# Designing an antibody Fv against a bAvd family protein

The target is a diversity-generating retroelement protein of the bAvd family, from Bacteroidota.

Target sequence: MRNFRAWDIYTDGMEFVKDIYLLTKELPKEEIYGLSSQIRRAVISIVNNMAEGAAKSSSKDFNRFLEMSLGSAFEVETLLKIIQDLDYGDTETIRQLIEKVKSLERRINAFIQKIKKEDINV

Starting Fv, numbered sequentially along each chain: VH: QVQLVQSGAEVKKPGASVKVSCKAFGYTFTSYYIHWVRQAPGQGLEWVGWIFPGSGSTRYAQKFQGRVTMTRDTSISTAYMELSRLRSDDTAVYYCARGPFDPIHGPDSWGQGTMVTVSS VL: DIQMTQSPSSVSASVGDRVTIACQASQYVEAFLNWYQQRPGKAPQLLIYAADDLESGVPSRFSGSGSGTDFTLTINSLQPEDFATYYCQQGIQAPHTFGGGTKLEIK

In silico complex, binder last:
Amino acid sequence: MRNFRAWDIYTDGMEFVKDIYLLTKELPKEEIYGLSSQIRRAVISIVNNMAEGAAKSSSKDFNRFLEMSLGSAFEVETLLKIIQDLDYGDTETIRQLIEKVKSLERRINAFIQKIKKEDINV
Amino acid sequence: QVQLVQSGAEVKKPGASVKVSCKAFGYTFTSYYIHWVRQAPGQGLEWVGWIFPGSGSTRYAQKFQGRVTMTRDTSISTAYMELSRLRSDDTAVYYCARGPFDPIHGPDSWGQGTMVTVSS
Amino acid sequence: DIQMTQSPSSVSASVGDRVTIACQASQYVEAFLNWYQQRPGKAPQLLIYAADDLESGVPSRFSGSGSGTDFTLTINSLQPEDFATYYCQQGIQAPHTFGGGTKLEIK
Repeated sequence: MRNFRAWDIYTDGMEFVKDIYLLTKELPKEEIYGLSSQIRRAVISIVNNMAEGAAKSSSKDFNRFLEMSLGSAFEVETLLKIIQDLDYGDTETIRQLIEKVKSLERRINAFIQKIKKEDINV
Repeated sequence: QVQLVQSGAEVKKPGASVKVSCKAFGYTFTSYYIHWVRQAPGQGLEWVGWIFPGSGSTRYAQKFQGRVTMTRDTSISTAYMELSRLRSDDTAVYYCARGPFDPIHGPDSWGQGTMVTVSS
Repeated sequence: DIQMTQSPSSVSASVGDRVTIACQASQYVEAFLNWYQQRPGKAPQLLIYAADDLESGVPSRFSGSGSGTDFTLTINSLQPEDFATYYCQQGIQAPHTFGGGTKLEIK
């Protein structure tokens, strides 16, 4: 059984959800149903897909959900870059969040690649 | 060539604090984790925590939570570990190590170690 | 915390022997298991990452196997320079705990 709850990718992801929620509270009110809503949904999907994938019996299905998690992380990165280009929020905070999501993307991708390698070898 | 150079040995009294530095060379400092691992004389390796210099994010082993602070100065590619309220059982060699961005690799480049001696 | 249990704690062997060191995790760590060699007075050096992948520059007489909770480091045709202490480490979750070590003594 996969014990996903304390995995670095999951716990860092959960912390990142909190970081994004704090950021969105600083965005203009007109973005409540725009950028704020979009980025909140995307960041939650990062961790939700990890959790759902962990429950799958096959490695192939697990990887499919990890790929969806990675896609959601790319979406968050893109939305952060849009927020940055619009000069919303604190410049240094946005820069650090972009680095943080890139770190998470590489960790998720490495997980995906290792599982693919193990699946082929079995 | 990747290299991590640590500050020199320290002798401290119980209750004091120590701050160990780790200067990185030969790679993009903000793109890799820095792990801190200690080893008491004649004992095994113990993970203390990590910092991600790109964001300043940290994670500490529960045992050290509240006593350890990891920081970095990206302008000089240097990471720091400060351990407070020192006890004699904190006597150890403290290593910094570069953790690859890829989680399937362990820390692949280690500093030379910093001996911290805590004695009455 | 994931507890890492190594066995044996020490082993004596002759040059040319095959030595096997075991590492058991208290929880499933997938394949995120590293092996380190530490020579006396030196920092640890990465030998094996991801359970079975050899780090660059490490002699082919070293190999790793296992997944999940049970892992093995094997040294084929033991050499005098292999006198050291060996540690496993899980990398899936913090704290990234190490095994207690296995001291390899060459007869």

All structures and outcomes here are computed rather than measured, so real binding may differ.

## Heavy CDR2 and the CDR3 loops

Problem 1. Heavy Gly54 only grazes target Arg95, Gln96 and Glu99. What does alanine in its place do?

Solution. Predicted affinity holds steady, and the starting design remains the running best. The added methyl group rests against target Glu99 with no evident benefit.

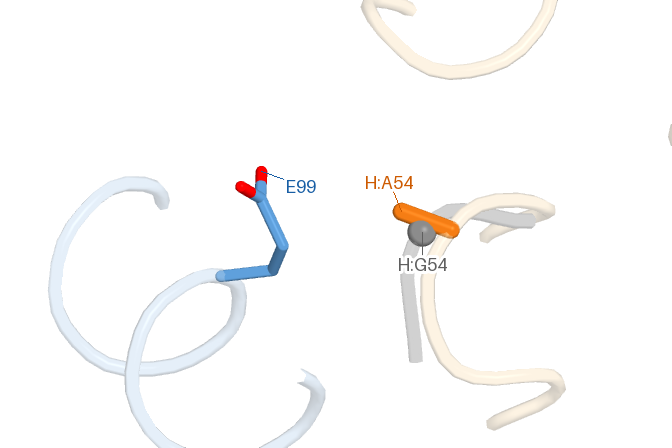
Alanine in place of heavy Gly54 beside target Glu99, with the old residue gray, the new orange and the target blue. In every panel, a dashed line is a polar contact in that particular model; only those that persist from model to model count as bonds in the text.

Problem 2. Heavy Asp102 touches target Ala110, while light Ile92 lies against target Trp7 and shares a backbone hydrogen bond with Asp8. What follows from glutamate in place of heavy Asp102 and methionine in place of light Ile92?

Solution. The variant ranks far worse than the running best and is dropped. It cannot be placed reliably on the target, so contacts offer no explanation, and neither mutation can be singled out.

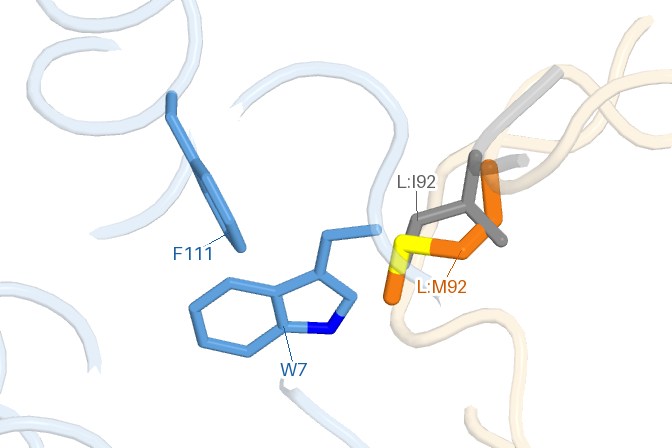
Methionine in place of light Ile92, with target Trp7 and Phe111.

Problem 3. Heavy Ser55 makes only glancing contact with target Gln96 and Lys100. How does alanine fare here?

Solution. It scores above the starting design and becomes the running best. Heavy Ala55 settles against both residues, perhaps because a small nonpolar group suits the hydrocarbon portions of their side chains better than a hydroxyl does.

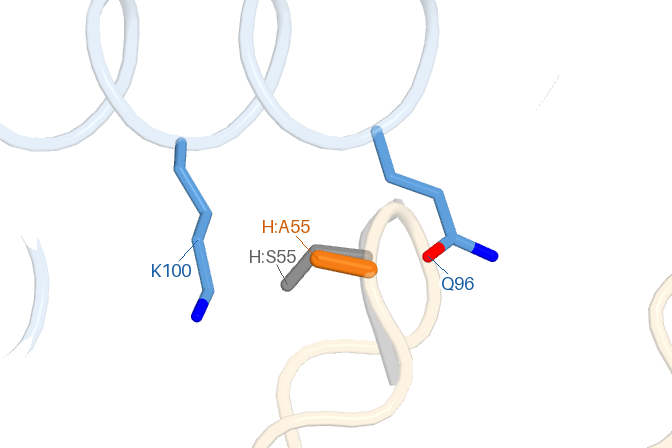
Alanine in place of heavy Ser55, with target Gln96 and Lys100.

Problem 4. Heavy Ala55 now meets target Gln96 and Lys100, and light Gln93 touches target Ala6. What happens with arginine in place of heavy Ala55 and glutamate in place of light Gln93?

Solution. Predicted affinity decreases sharply, and neither mutation is kept. The modelled arrangement is too uncertain to interpret. Arginine may be too bulky, but this trial cannot separate the two changes.

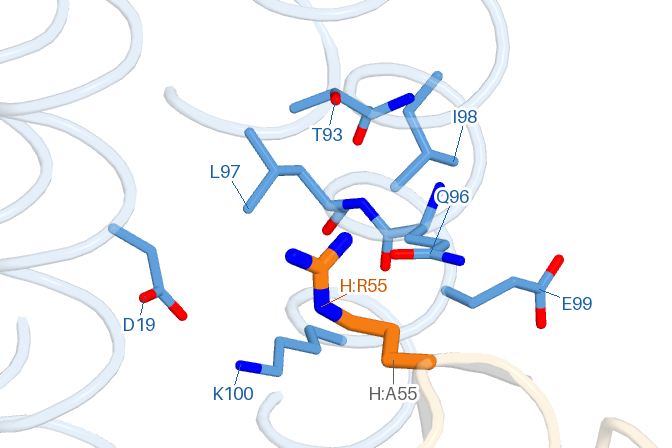
Arginine in place of heavy Ala55, laid onto the earlier design's pose near target Gln96, Glu99 and Lys100.

## The CDR1 loops and light CDR3

Problem 5. Heavy Tyr33 hydrogen-bonds to target Ser103 and Arg107 and leans on the latter. The backbone of light Ala94 hydrogen-bonds to target Asp8. What comes of phenylalanine in place of heavy Tyr33 and serine in place of light Ala94?

Solution. The pair ranks better, and both mutations enter the running best. Heavy Phe33 gives up the hydrogen bonds but stays against target Arg107. Light Ser94 keeps the backbone bond to target Asp8 and adds one from its side chain, while light Ile92 loses contact with target Phe111. Either mutation could account for the gain.

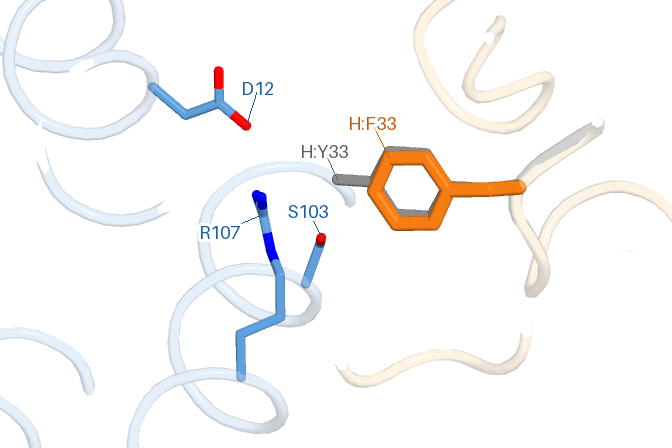
Phenylalanine in place of heavy Tyr33, with target Asp12, Ser103 and Arg107.

Problem 6. Light Glu30 skims target Arg2, Trp7 and Phe111, and light Ile92 still contacts target Trp7 and Asp8. How do phenylalanine in place of light Glu30 and leucine in place of light Ile92 compare?

Solution. The variant scores about level with the running best and is not adopted. Light Phe30 reaches a hydrophobic patch of target Trp7, Phe62, Phe111 and Ile115. Light Leu92 retains isoleucine's contacts and adds target Phe111. Elsewhere, light Asp52 gains a salt bridge to target Lys117, light Asp53 loses one to target Lys114, and heavy Gly54 loses a backbone bond to target Arg95. These gains and losses may cancel.

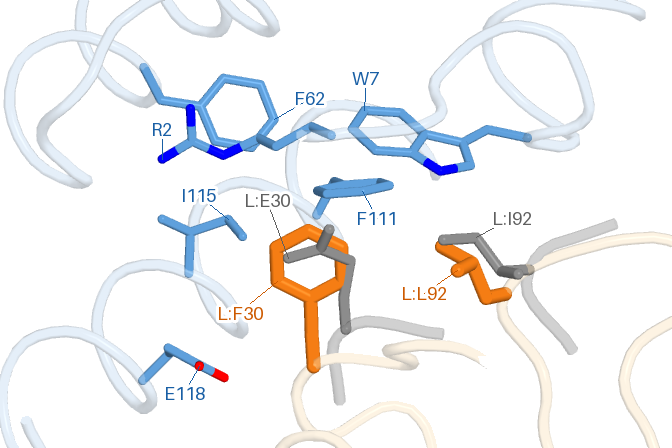
Phenylalanine in place of light Glu30 and leucine in place of light Ile92, with target Trp7, Phe62, Phe111 and Ile115.

## Heavy CDR3 and neighbouring loops

Problem 7. Heavy Asp102 sits against target Arg107 and Ala110, and light His96 hydrogen-bonds to target Asp8. What is the effect of leucine in place of heavy Asp102 and tyrosine in place of light His96?

Solution. Predicted affinity decreases, so the running best stands. Heavy Leu102 hardly reaches the target, while light Tyr96 bonds to and presses on target Asp8. Some packing appears elsewhere, but light Gln27 loses its bond to target Asn3, light Ala31 its contact with target Lys114, and light Ser94 its backbone bond to target Asp8. The pair may unsettle the light chain's fit.

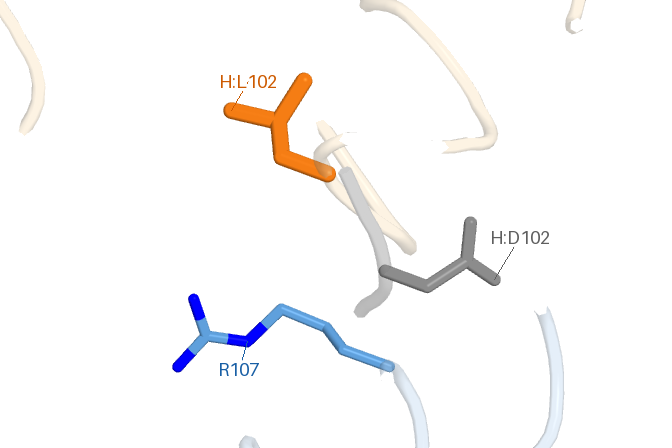
Leucine in place of heavy Asp102 near target Arg107, with the old binder laid onto the new pose.

Problem 8. Heavy Phe101 rests on target Arg106. What does isoleucine in its place do?

Solution. It scores far below the running best and is discarded. Isoleucine touches target Ser103 and Arg106, and heavy Ile104 gains contact with target Lys114, so the contacts do not explain the fall. Possibly a flat ring suits the arginine better than a branched side chain.

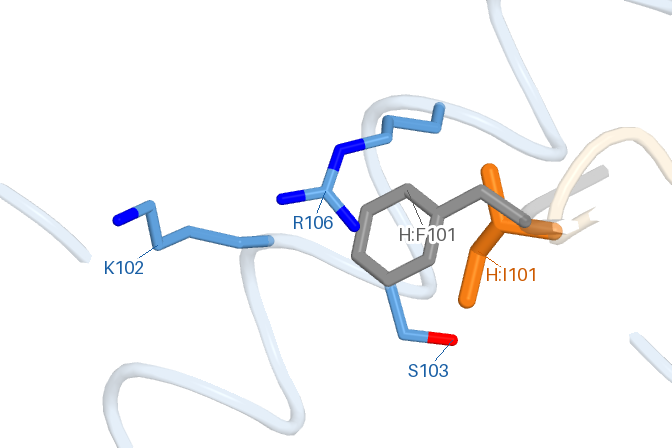
Isoleucine in place of heavy Phe101, with target Lys102, Ser103 and Arg106.

Problem 9. In the running best, the backbone of heavy Gly54 hydrogen-bonds to target Arg95. How does lysine fare in its place?

Solution. The design ranks far worse, and glycine stays. No dependable bound structure emerges. Since alanine is tolerated, lysine's length or charge is a likelier cause than the loss of glycine itself.

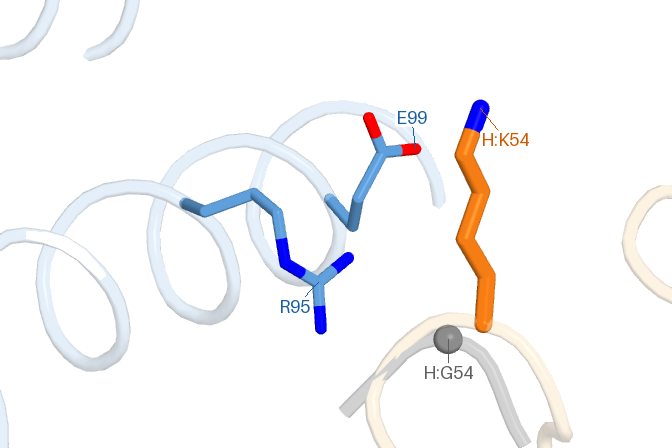
Lysine in place of heavy Gly54, with target Arg95 and Glu99.

Problem 10. What happens with tryptophan in place of heavy Phe101, which lies against target Arg106?

Solution. Predicted affinity is essentially unchanged, and phenylalanine is retained. Tryptophan keeps the packing and adds a backbone hydrogen bond to target Arg106. Set beside isoleucine, this suggests that an aromatic ring matters more than its exact size.

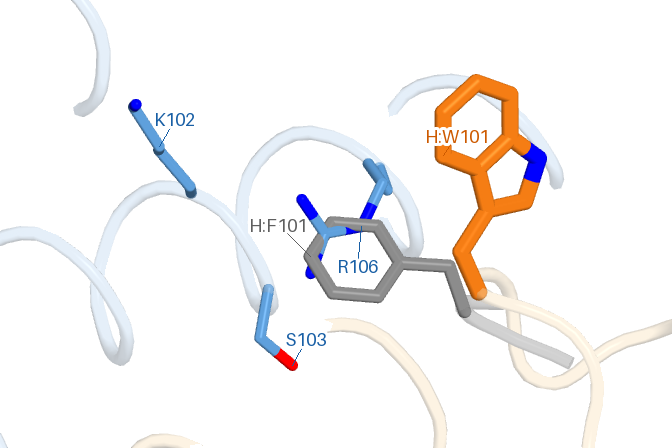
Tryptophan in place of heavy Phe101, with target Lys102, Ser103 and Arg106.

## The heavy chain's aromatic residues

Problem 11. Heavy Trp50, in CDR2, presses against target Asp12. What follows from asparagine in its place?

Solution. Predicted affinity increases, making this the running best. Heavy Asn50 has no lasting target contact, and heavy Gly54 loses its bond to target Arg95. However, heavy Arg59 now packs against target Asp8, forms a salt bridge with it and hydrogen-bonds to its backbone. Removing the bulky ring plausibly gives the arginine room to reach this acid.

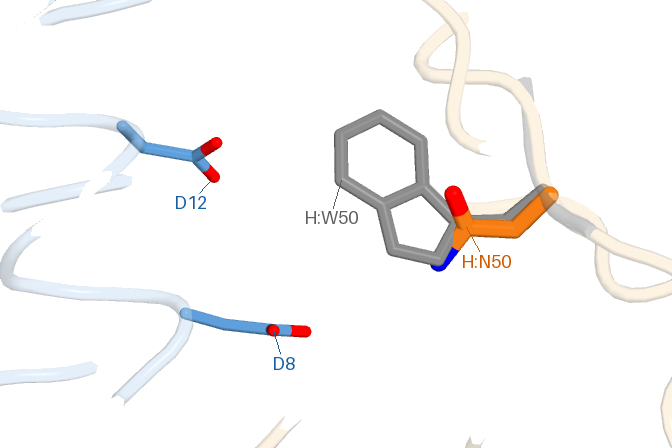
Asparagine in place of heavy Trp50, with target Asp8 and Asp12.

Problem 12. Heavy Phe101 now touches target Arg106 and Ala110. How does glutamate in its place compare?

Solution. It scores below the running best and is set aside. Glutamate still touches target Arg106 but forms no salt bridge and leaves target Ala110. An opposite charge apparently cannot replace the ring's broad surface.

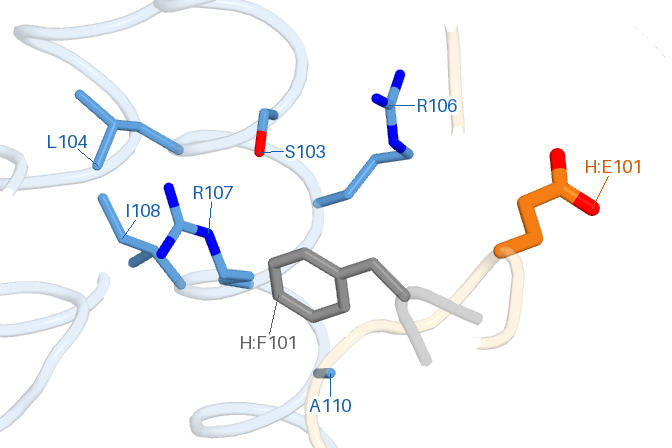
Glutamate in place of heavy Phe101, with target Ser103, Arg106, Arg107 and Ala110.

Problem 13. Heavy Phe33 lies on target Arg107, and heavy Phe52 on target Glu99 and Ser103. What comes of leucine in place of heavy Phe33 and threonine in place of heavy Phe52?

Solution. This pair ranks far worse, so both rings stay. Neither smaller residue keeps a stable target contact. Heavy Ser31 also loses its backbone bond to target Arg106, and heavy Ala55 parts from target Lys100. The rings probably help seat the heavy chain on this helix, though their separate shares are unknown.

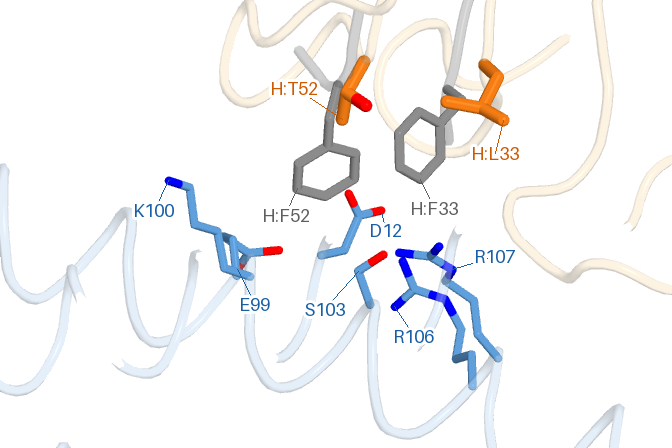
Threonine in place of heavy Phe52 and leucine in place of heavy Phe33, with target Glu99, Ser103 and Arg107.

## The two CDR3 loops

Problem 14. Heavy Pro103 has no consistent target contact in the running best. What does leucine in its place do?

Solution. The ranking hardly moves, and proline remains. Leucine reaches target Arg107, but that contact seems to add little.

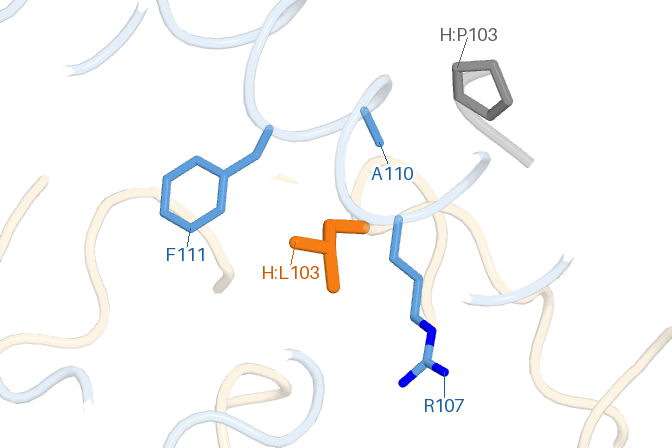
Leucine in place of heavy Pro103 near target Arg107, Ala110 and Phe111, with the old binder laid onto the new pose.

Problem 15. Light Ser94 hydrogen-bonds to target Asp8 through both backbone and side chain. What happens with the original alanine in its place?

Solution. The two designs score about the same, and serine is carried forward. Alanine keeps only the backbone bond, while light Gln93 gains contact with target Trp7. The hydroxyl appears dispensable, which points to heavy Phe33 as the likelier source of the gain in trial 5, although the background has since changed.

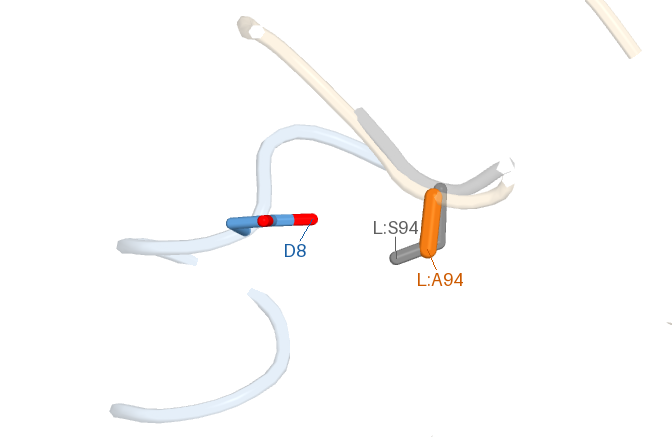
Alanine in place of light Ser94, with target Asp8.

## The tip of heavy CDR2

Problem 16. Heavy Ala55 rests against target Lys100. How does arginine fare in its place as a single mutation?

Solution. Predicted affinity decreases steeply, and alanine is kept. Arginine forms salt bridges with target Glu15 and Asp19, but heavy Phe52 leaves target Glu99 and Ser103, and heavy Ser31 loses its bond to target Arg106. Accommodating the long side chain seems to displace the heavy chain, and it could suffice to explain trial 4.

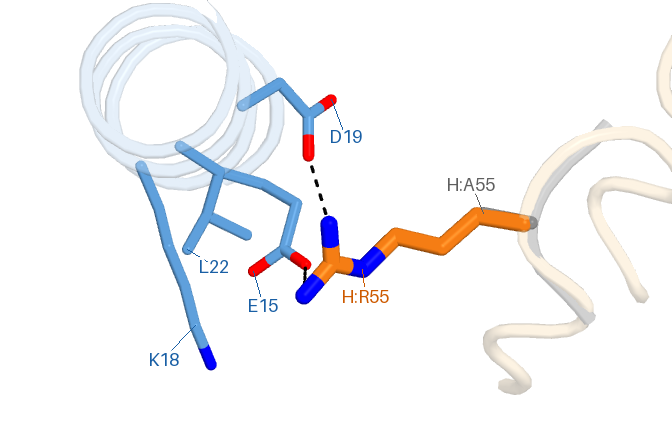
Arginine in place of heavy Ala55 near target Glu15 and Asp19, with the old binder laid onto the new pose.

Problem 17. With heavy Asn50 present, heavy Gly54 only brushes target Arg95, Gln96 and Glu99. What does lysine in place of this glycine do now?

Solution. It again scores far below the running best and is rejected. Lysine lies against target Glu99 and forms a salt bridge with it, and heavy Ile104 gains contact with target Lys114. Yet heavy Ser31, Phe33 and Phe52 lose their contacts with target Arg106, Arg107 and Glu99, respectively. The new charge pair apparently comes at the cost of the surrounding fit.

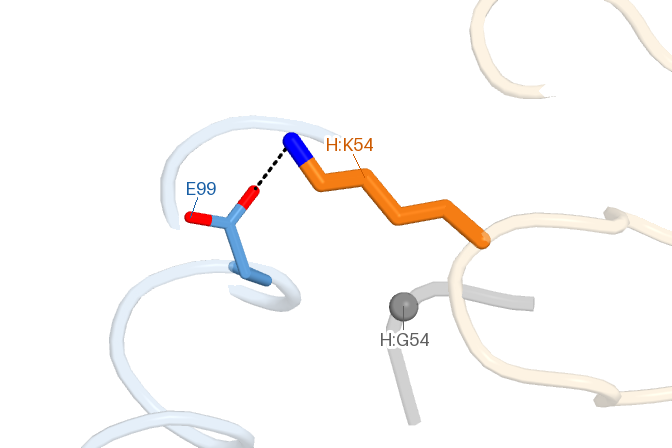
Lysine in place of heavy Gly54, with target Glu99.

## The whole interface

The overall best design comes from trial 11 and ranks far better than the start, with a confidently predicted interface. It carries phenylalanine in place of heavy Tyr33, asparagine in place of heavy Trp50, alanine in place of heavy Ser55 and serine in place of light Ala94.

Final Fv: VH: QVQLVQSGAEVKKPGASVKVSCKAFGYTFTSYFIHWVRQAPGQGLEWVGNIFPGAGSTRYAQKFQGRVTMTRDTSISTAYMELSRLRSDDTAVYYCARGPFDPIHGPDSWGQGTMVTVSS VL: DIQMTQSPSSVSASVGDRVTIACQASQYVEAFLNWYQQRPGKAPQLLIYAADDLESGVPSRFSGSGSGTDFTLTINSLQPEDFATYYCQQGIQSPHTFGGGTKLEIK

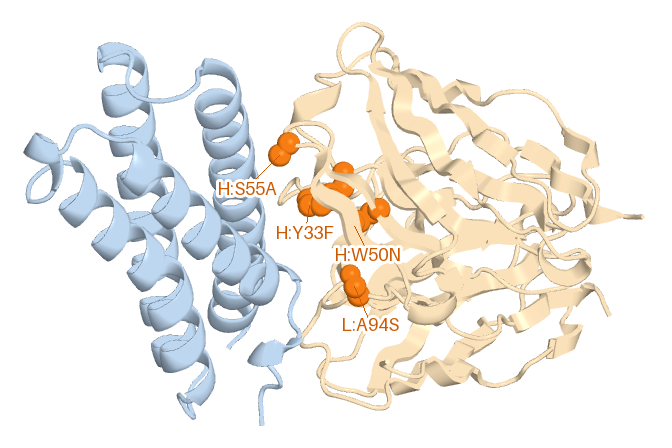
The final complex, with the target pale blue, the binder pale orange and side chains that differ from the start as orange spheres.

Along the target helix from Glu99 to Ala110, the predictions favor aromatic side chains: phenylalanine or tryptophan at heavy 101, and the phenylalanine pair at heavy 33 and 52. Beside them they favor small residues, glycine or alanine at heavy 54 and alanine at heavy 55.

At target Asp8 and Asp12, the favored partner is heavy Arg59, with asparagine rather than tryptophan nearby at heavy 50. The backbones of light 92 and 94 and the side chain of light His96 also hydrogen-bond to target Asp8. Nonpolar light Ile92 and Phe32 cover target Trp7 and Phe111, while acidic light Asp52 and Asp53 meet the target's Lys114 and Lys117 patch, though no trial isolates these four binder residues.

The predictions disfavor long basic residues at heavy 54 and 55, isoleucine or glutamate at heavy 101, and shrinking heavy 33 and 52 together. They favor preserving the aromatic packing over adding salt bridges that disturb it.